Side-chain swaps in a minibinder for ribosome hibernation promoting factor

The starting design is a helical minibinder of 67 residues that lies mainly against the strands of its target, bacterial ribosome hibernation promoting factor. All structures and binding outcomes here are computed, not measured.

Target sequence: MLQVPAQITFRGLPHSESVKEHIQEKVDKIQQFCHSIVSCHVVVEFENKNQHRGNLHNTRVTVTVPGKELVSTHNDVEDMYVSIRTAFEDMTRQLESYVQHMQGVKNHQTLIAGKIVRLFNGDGFGFIESDDGTEFYFNANHVSHPAFHKLTVGMPVHFIQEMGHDGPQAHRVKAIEKQAE

Starting design: SLEEDRKAAAEFVKEAVKLRKKYPKKGPDEIFRLARKKFPGLGPRLNMRLYEAVRAELNRLEREAKQ

Folding the sequences together gives this model.
């Protein structure tokens, strides 16, 4: 299956091929679980503080998936491999939640409220952010009213969420008319 | 295919990174627009994949630059 190359950064400790292989195996496993991963960045850091215990290793795993960026951080761990394992266990739980959420998007028939956060007028597409921070792609063909060129960033909209080939999409996008009367 | 789409996105991201270095004061959306013009053969169906890939890489570079 396709593999997304992991970007692995070490800070305050030497590069280790065995640690890199260990991290890559974990990245490969999460890719098998979630095929829509766009990128993965892992930072492993050692902080040598002469305070008593608890300043040894920090691990951050950042995974980009369609519509969200997921971050897992586990700090102040004496055992580097425990820091790495725990960060990836947390990331796996976040990915499970993301996958579950996306299945709900696929089956959802109710109008959802959101706000336009990005527009690429010359390219005919944009993104709507819902209340939980998920961004939904839309293009001009998905817009019911007003015409796409009349949309602006910040405009409140209703839409039907749908799971597209490349991630969450908004369909039947309609501006919310805010009349005081 | 998925493999072809990922390959196209990878080439697009390389160009976006070059443009980011050339225009360090431009934001990611403007960088995307500039890169998009250099790949007219990529159809509109790829726009979501292209944007997500560029955004992810530029975010990563920003995180590394702060350190």
């Amino acid at each position: 299956m396709l593999q997304v190359p992991a970007q692995i950064t070490f800070r305050g400790l030497p590069h280790s091929e065995s640690v890199k292989e260990h991290i890559q195996e974990k990245v490969d496993k999460i890719q098998q679980f979630c095929h829509s991963i766009v990128s993965c960045h892992v930072v492993v850091e050692f902080e040598n503080k002469n305070q008593h215990r608890g300043n040894l290793h920090n691990t951050r795993v950042t995974v980009t998936v369609p519509g969200k960026e997921l971050v897992s951080t586990h700090n102040d761990v004496e055992d580097m491999y425990v820091s790495i394992r725990t960060a990836f266990e947390d990331m796996t739980r976040q990915l499970e939640s993301y996958v579950q959420h996306m299945q709900g998007v696929k089956n959802h028939q109710t109008l959802i409220a959101g706000k336009i956060v990005r527009l690429f007028n010359g390219d005919g597409f944009g993104f709507i952010e819902s209340d939980d921070g998920t961004e939904f792609y839309f293009n001009a063909n998905h817009v019911s009213h007003p015409a796409f060129h009349k949309l602006t960033v910040g405009m409140p909209v209703h839409f039907i969420q749908e799971m597209g080939h490349d991630g969450p999409q908004a369909h039947r996008v309609k501006a919310i008319e805010k009349q005081a009367e | 295919s998925l493999e072809e789409d990922r390959k196209a996105a990878a080439e697009f991201v390389k160009e976006a990174v070059k443009l980011r270095k050339k225009y360090p004061k431009k934001g990611p959306d403007e960088i995307f627009r500039l890169a998009r013009k250099k790949f007219p053969g990529l159809g509109p169906r790829l726009n979501m994949r292209l944007y997500e890939a560029v955004r992810a890489e530029l975010n990563r570079l920003e995180r590394e630059a702060k350190q």

Helix 3 supplies most of the interface. Its N47 and Y51 join F32 of helix 2 at an aromatic patch formed by target F120, F125 and F127. Binder M48 and R49 lie by target D166, while R60, R63 and E64 gather around target H41. Helix 1 touches the target's N-terminus. Each trial makes one swap in the reference, meaning the best design so far.

Problem 1. How does R60K, in helix 3, affect the thermodynamic favourability of binding?

Solution. It is predicted to be about the same. Lysine rests against target Q7 and H41 as arginine does, so one long, positive side chain seems to stand in for another. Binder E57 gains a hydrogen bond to target Q7, while E64 loses one to target H41. The swap is not kept.

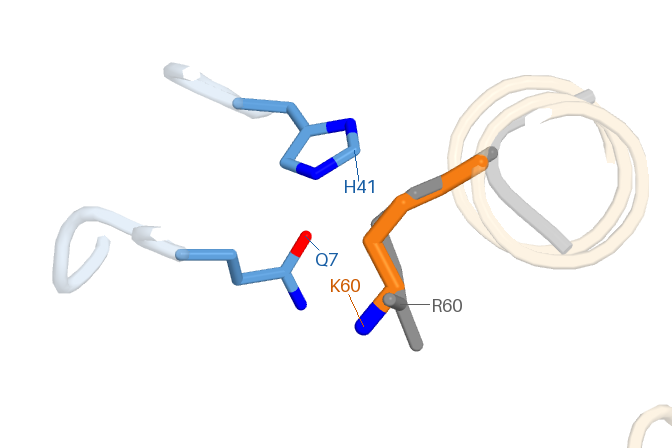
R60K beside target Q7 and H41, with the old side chain gray, the new one orange and target residues blue. Throughout, dashed lines are the polar contacts of just the one model drawn; the text follows the consensus of the predictions, so the two can differ.

Problem 2. Would N47I, in helix 3, compromise the binder's hold on the target?

Solution. Yes, the predicted hold is far weaker. Asparagine lies against target F125, but with isoleucine the binder cannot be placed reliably. A branched hydrocarbon may fit this spot poorly, even beside an aromatic ring.

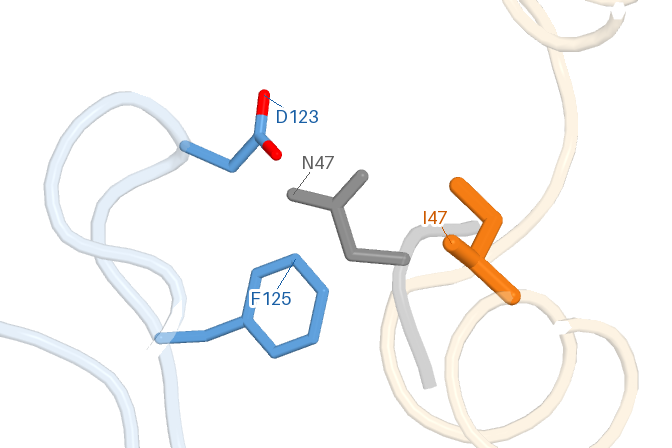
N47I with target D123 and F125.

Problem 3. Does R60T, in helix 3, reduce binding?

Solution. No, it increases predicted binding. Threonine gives up arginine's contact with target Q7 but stays against H41. Elsewhere, binder L2 reaches target H165, and M48 reaches target P66 and Q169. A shorter side chain may let the helix settle better against the strands. R60T enters the reference.

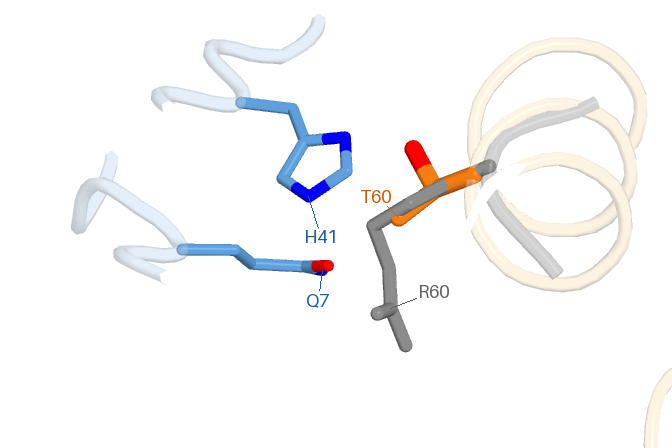
R60T with target Q7 and H41.

Problem 4. With N59R in helix 3, would you call the result a stronger or weaker binder?

Solution. Much weaker, by prediction. Asparagine only grazes target E69, whereas arginine leans on it and forms a salt bridge. However, binder E64 loses its salt bridge to target R11, and M48 and R49 lose their packing against target Q169 and D166, respectively. Accommodating the long arginine may cost more than the new charge pair returns.

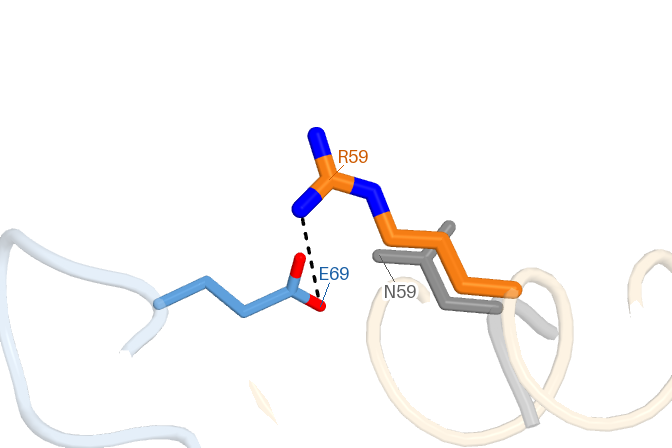
N59R with target E69.

Problem 5. Could you say whether N59S, at the same position, is likely to hurt the interaction?

Solution. Yes, it is predicted to hurt. Serine turns asparagine's faint contact with target E69 into a hydrogen bond, so the contacts do not explain the decline. As with arginine, an added bond to E69 does not make a better design.

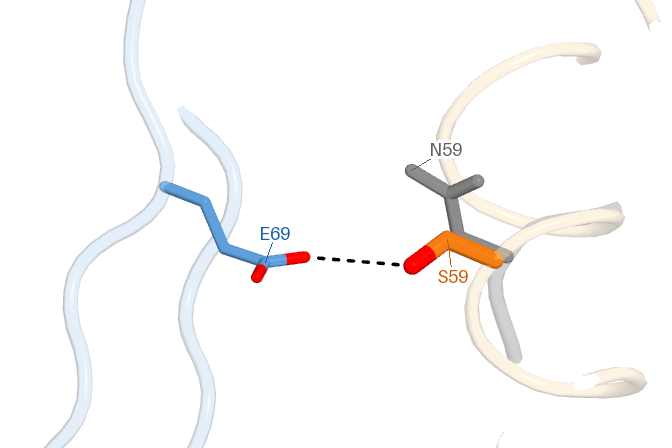
N59S with target E69.

Problem 6. How does R6Q, in helix 1, alter the way the binder recognises the target?

Solution. Predicted recognition worsens greatly. Arginine only brushes target M1 and L2, yet the glutamine version finds no dependable binding position. So light a contact hardly explains this; the arginine may matter to the binder's own fold or charge balance.

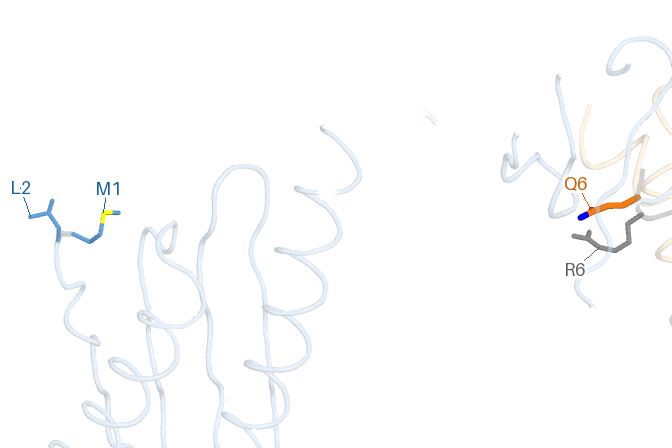
R6Q with target M1 and L2.

Problem 7. What does F32Y, in helix 2, do to the favourability of binding?

Solution. It goes down sharply in the prediction. Either ring sits against target F120 and F125. Binder N47 gains contact with target Y137, but L2 parts from target H165, and M48 from target P66 and Q169. Tyrosine's polar hydroxyl may be awkward to house at this hydrophobic patch.

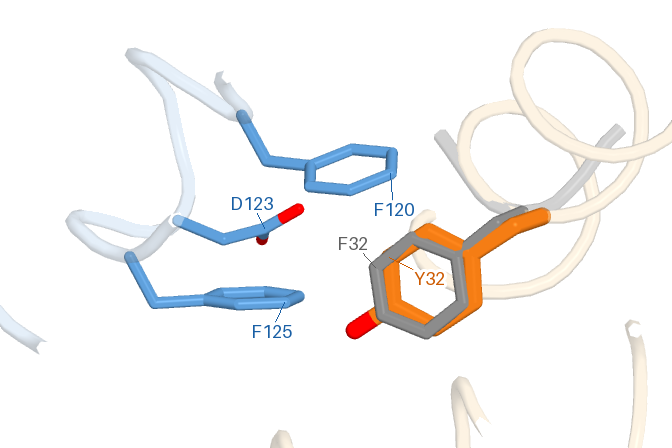
F32Y with target F120, D123 and F125.

Problem 8. Would R49F, in helix 3, loosen the binder's hold?

Solution. Yes, the modelled hold is much looser. Arginine lies along target D166 and forms a salt bridge with it; phenylalanine touches target Q3 instead. Binder L2 also leaves target H165, and M48 leaves target Q169. An uncharged ring is probably a poor substitute beside an acidic loop residue.

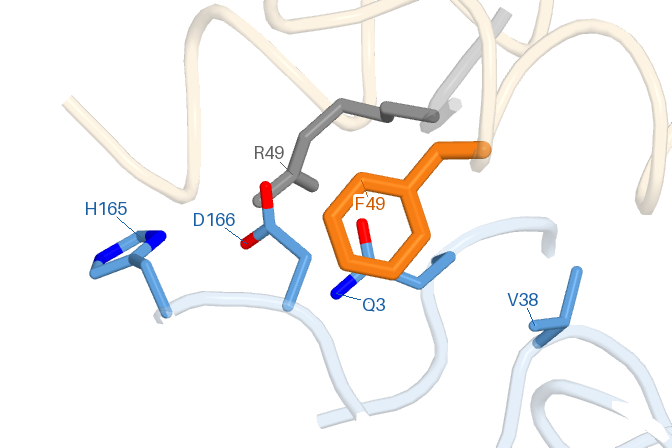
R49F with target Q3, V38, H165 and D166.

Problem 9. Does the binder swap R45E reduce binding to the target?

Solution. No, predicted binding holds at about the same level. Arginine scarcely reaches target D166, and glutamate makes no lasting contact. The position appears peripheral enough to tolerate a charge reversal. The reference keeps R45.

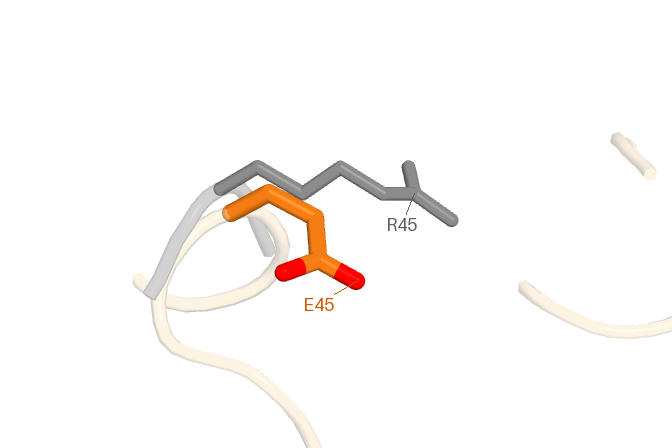
R45E, with no target residue near enough to draw.

Problem 10. If R49L were made in helix 3, would the binder be stronger or weaker?

Solution. It is predicted to be far weaker. Leucine loses the salt bridge to target D166 and finds no steady partner. The contacts of binder L2 with target H165 and M48 with target Q169 disappear again. Ring and aliphatic replacements both fare badly, which points to the value of arginine's charge and reach.

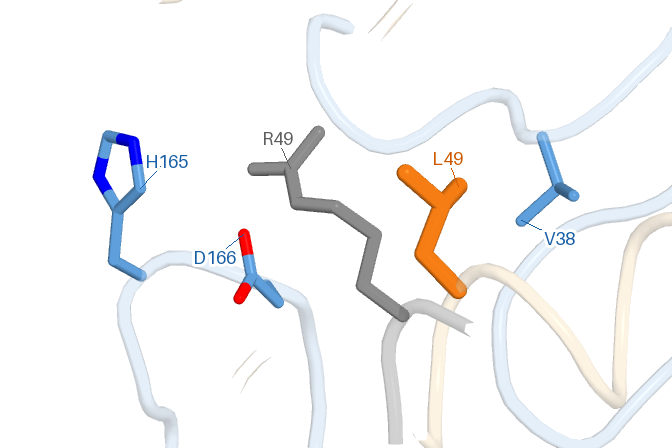
R49L with target V38, H165 and D166.

Problem 11. Is E15I, in helix 1, likely to hurt the interaction?

Solution. Yes, the predicted harm is large. Neither side chain has a persistent contact with the target, although binder M48 loses touch with target P66 and Q169. The cause may be indirect, since isoleucine removes a charge that could help hold the binder's helices in place.

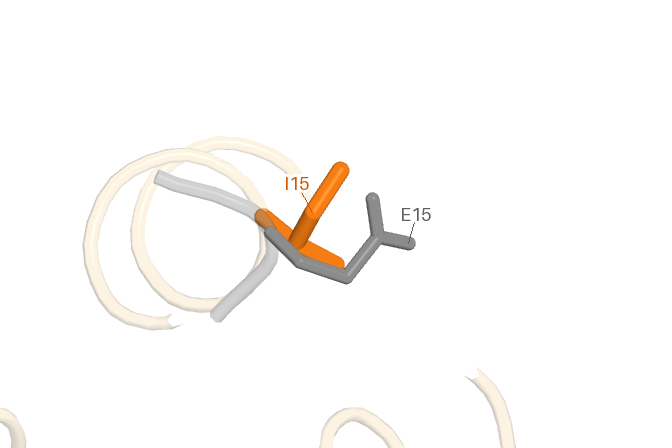
E15I, with no target residue close enough to show.

Problem 12. How does N47E, in helix 3, change recognition of the target?

Solution. Modelled recognition becomes far worse. Asparagine nestles against target F125, whereas glutamate leaves the binder's placement uncertain. A longer, charged side chain may be unwelcome by that ring. Together with N47I, this suggests a preference for asparagine's particular shape and neutral polarity.

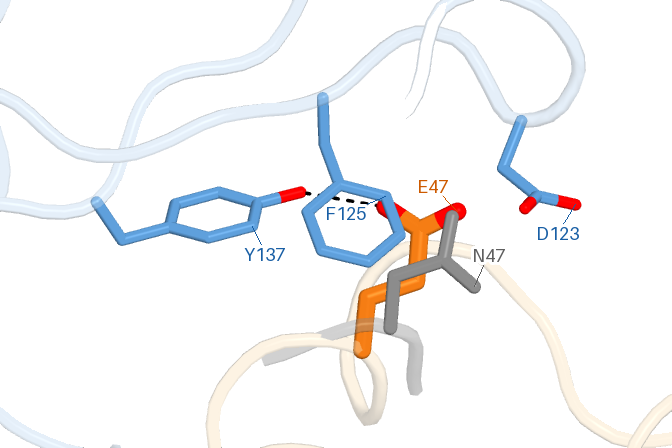
N47E with target D123, F125 and Y137.

Problem 13. How is the favourability of binding affected by E52W, in helix 3?

Solution. It is predicted to go up. Glutamate touches target V38 and hydrogen bonds to the backbone of G67. Tryptophan instead spreads across target P66, G67, F127 and E135, and its broad ring plausibly covers more surface while removing a negative charge near E135.

Elsewhere, binder D29 gains a salt bridge to target R118, R36 a contact with target D123, and N59 a hydrogen bond to target E69. Binder L2, M48 and E57 let go of target H165, P66 and Q7, respectively. E52W joins R60T in the reference.

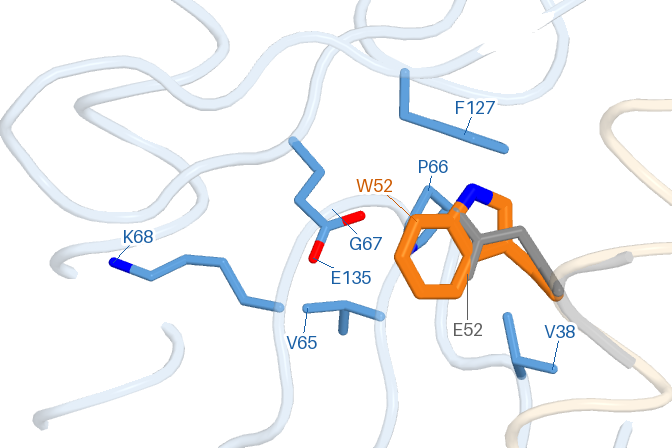
E52W with target V38, V65, P66, G67, K68, F127 and E135.

Problem 14. Would R33W, in helix 2, compromise the hold on the target?

Solution. Yes, the prediction is a severe weakening. Tryptophan keeps arginine's contact with target F120 but loses its hydrogen bond to the backbone of L119. Binder R6 gains a contact with target L2. The backbone bond may anchor helix 2 in a way that aromatic bulk cannot.

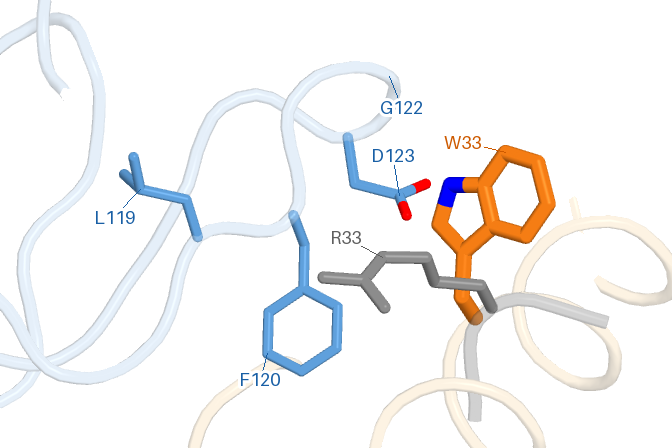
R33W with target L119, F120, G122 and D123.

Problem 15. Does N47V, in helix 3, reduce binding?

Solution. Yes, predicted binding falls. Valine touches target F125 as asparagine does. Binder R36 gains a salt bridge to target D123 and E57 a hydrogen bond to target Q7, but R63 loses its hydrogen bond to target H41. These mixed changes give no clear cause, though contact with F125 alone seems insufficient to replace asparagine.

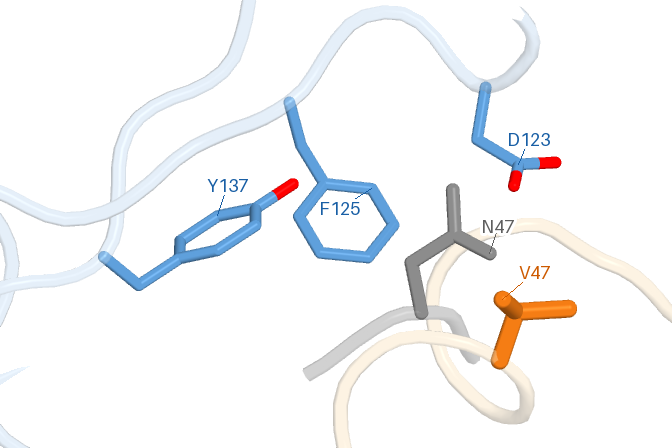
N47V with target D123, F125 and Y137.

Problem 16. Would A56L, in helix 3, give a stronger or weaker binder?

Solution. A far weaker one is expected. Alanine's methyl group sits against target T64, and with leucine no trustworthy arrangement of the complex emerges. The helix probably runs too close to the strand here to admit a larger side chain.

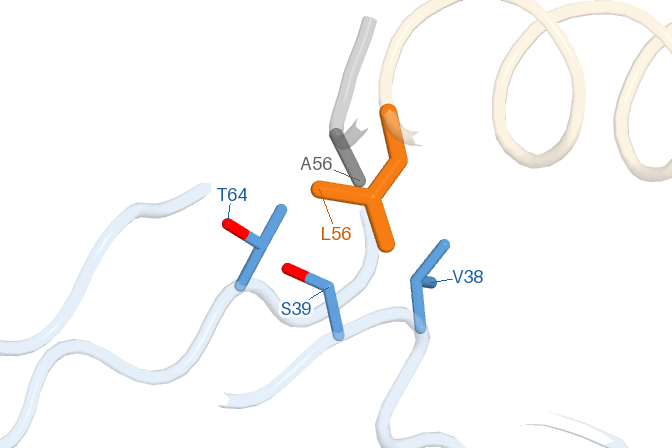
A56L with target V38, S39 and T64.

Problem 17. Could you tell whether P28I, in helix 2, is likely to hurt the interaction?

Solution. It is actually predicted to help. Neither proline nor isoleucine stays in contact with the target, but binder R55 gains a salt bridge to target E135. Replacing proline changes backbone constraints and may improve packing within the binder, so the benefit is probably indirect. P28I is carried into the reference.

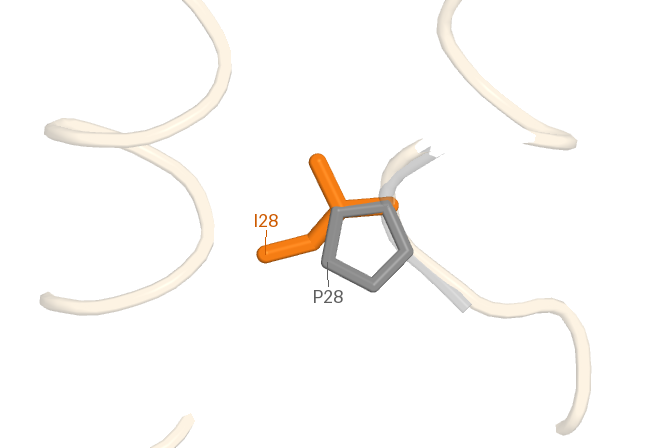
P28I, with no target residue within drawing distance.

Problem 18. How does T60E, in helix 3, alter recognition of the target?

Solution. Predicted recognition worsens. Glutamate keeps threonine's contact with target H41 and adds a salt bridge to the target's own R60. However, binder R63 loses its hydrogen bond to target H41 and its contact with T62, and binder E64 loses its hydrogen bond to target T9. The longer side chain seems to disturb its neighbours, and the reference keeps threonine.

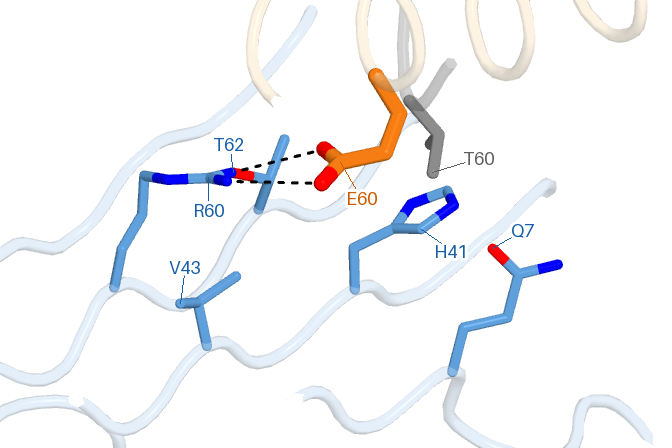
T60E with target Q7, H41, V43, R60 and T62.

The best design overall carries P28I, E52W and R60T. It is predicted to bind far better than the starting design, and its interface is modelled with confidence.

Final design: SLEEDRKAAAEFVKEAVKLRKKYPKKGIDEIFRLARKKFPGLGPRLNMRLYWAVRAELNTLEREAKQ

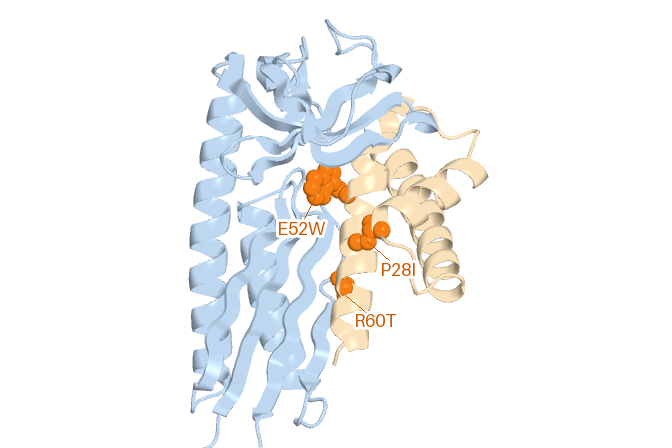
The whole final complex, with the target pale blue, the binder pale orange and the side chains that differ from the start as orange spheres.

Against this target, the predictions favour aromatic cover for the patch at F120, F125 and F127, supplied by binder F32, Y51 and W52. Position 32 does better without a hydroxyl, and position 52 with a broad ring that also reaches target P66 and G67. Around this core, they favour binder R33 for its bond to the backbone of target L119, R49 for its salt bridge to target D166, and asparagine at 47 beside target F125.

Farther along helix 3, they favour compact side chains: alanine at 56 against target T64, asparagine at 59 by target E69, and threonine at 60 against target H41. Binder R63 and E64, never swapped here, form a polar network with target T9, R11, H41 and E69. Residues with little or no contact matter too, with R6, E15 and I28 preferred over the alternatives tried. The predictions argue against bulk at 56, hydrophobic replacements at 33, 47 or 49, and new salt bridges at 59 or 60 that come at the expense of existing contacts.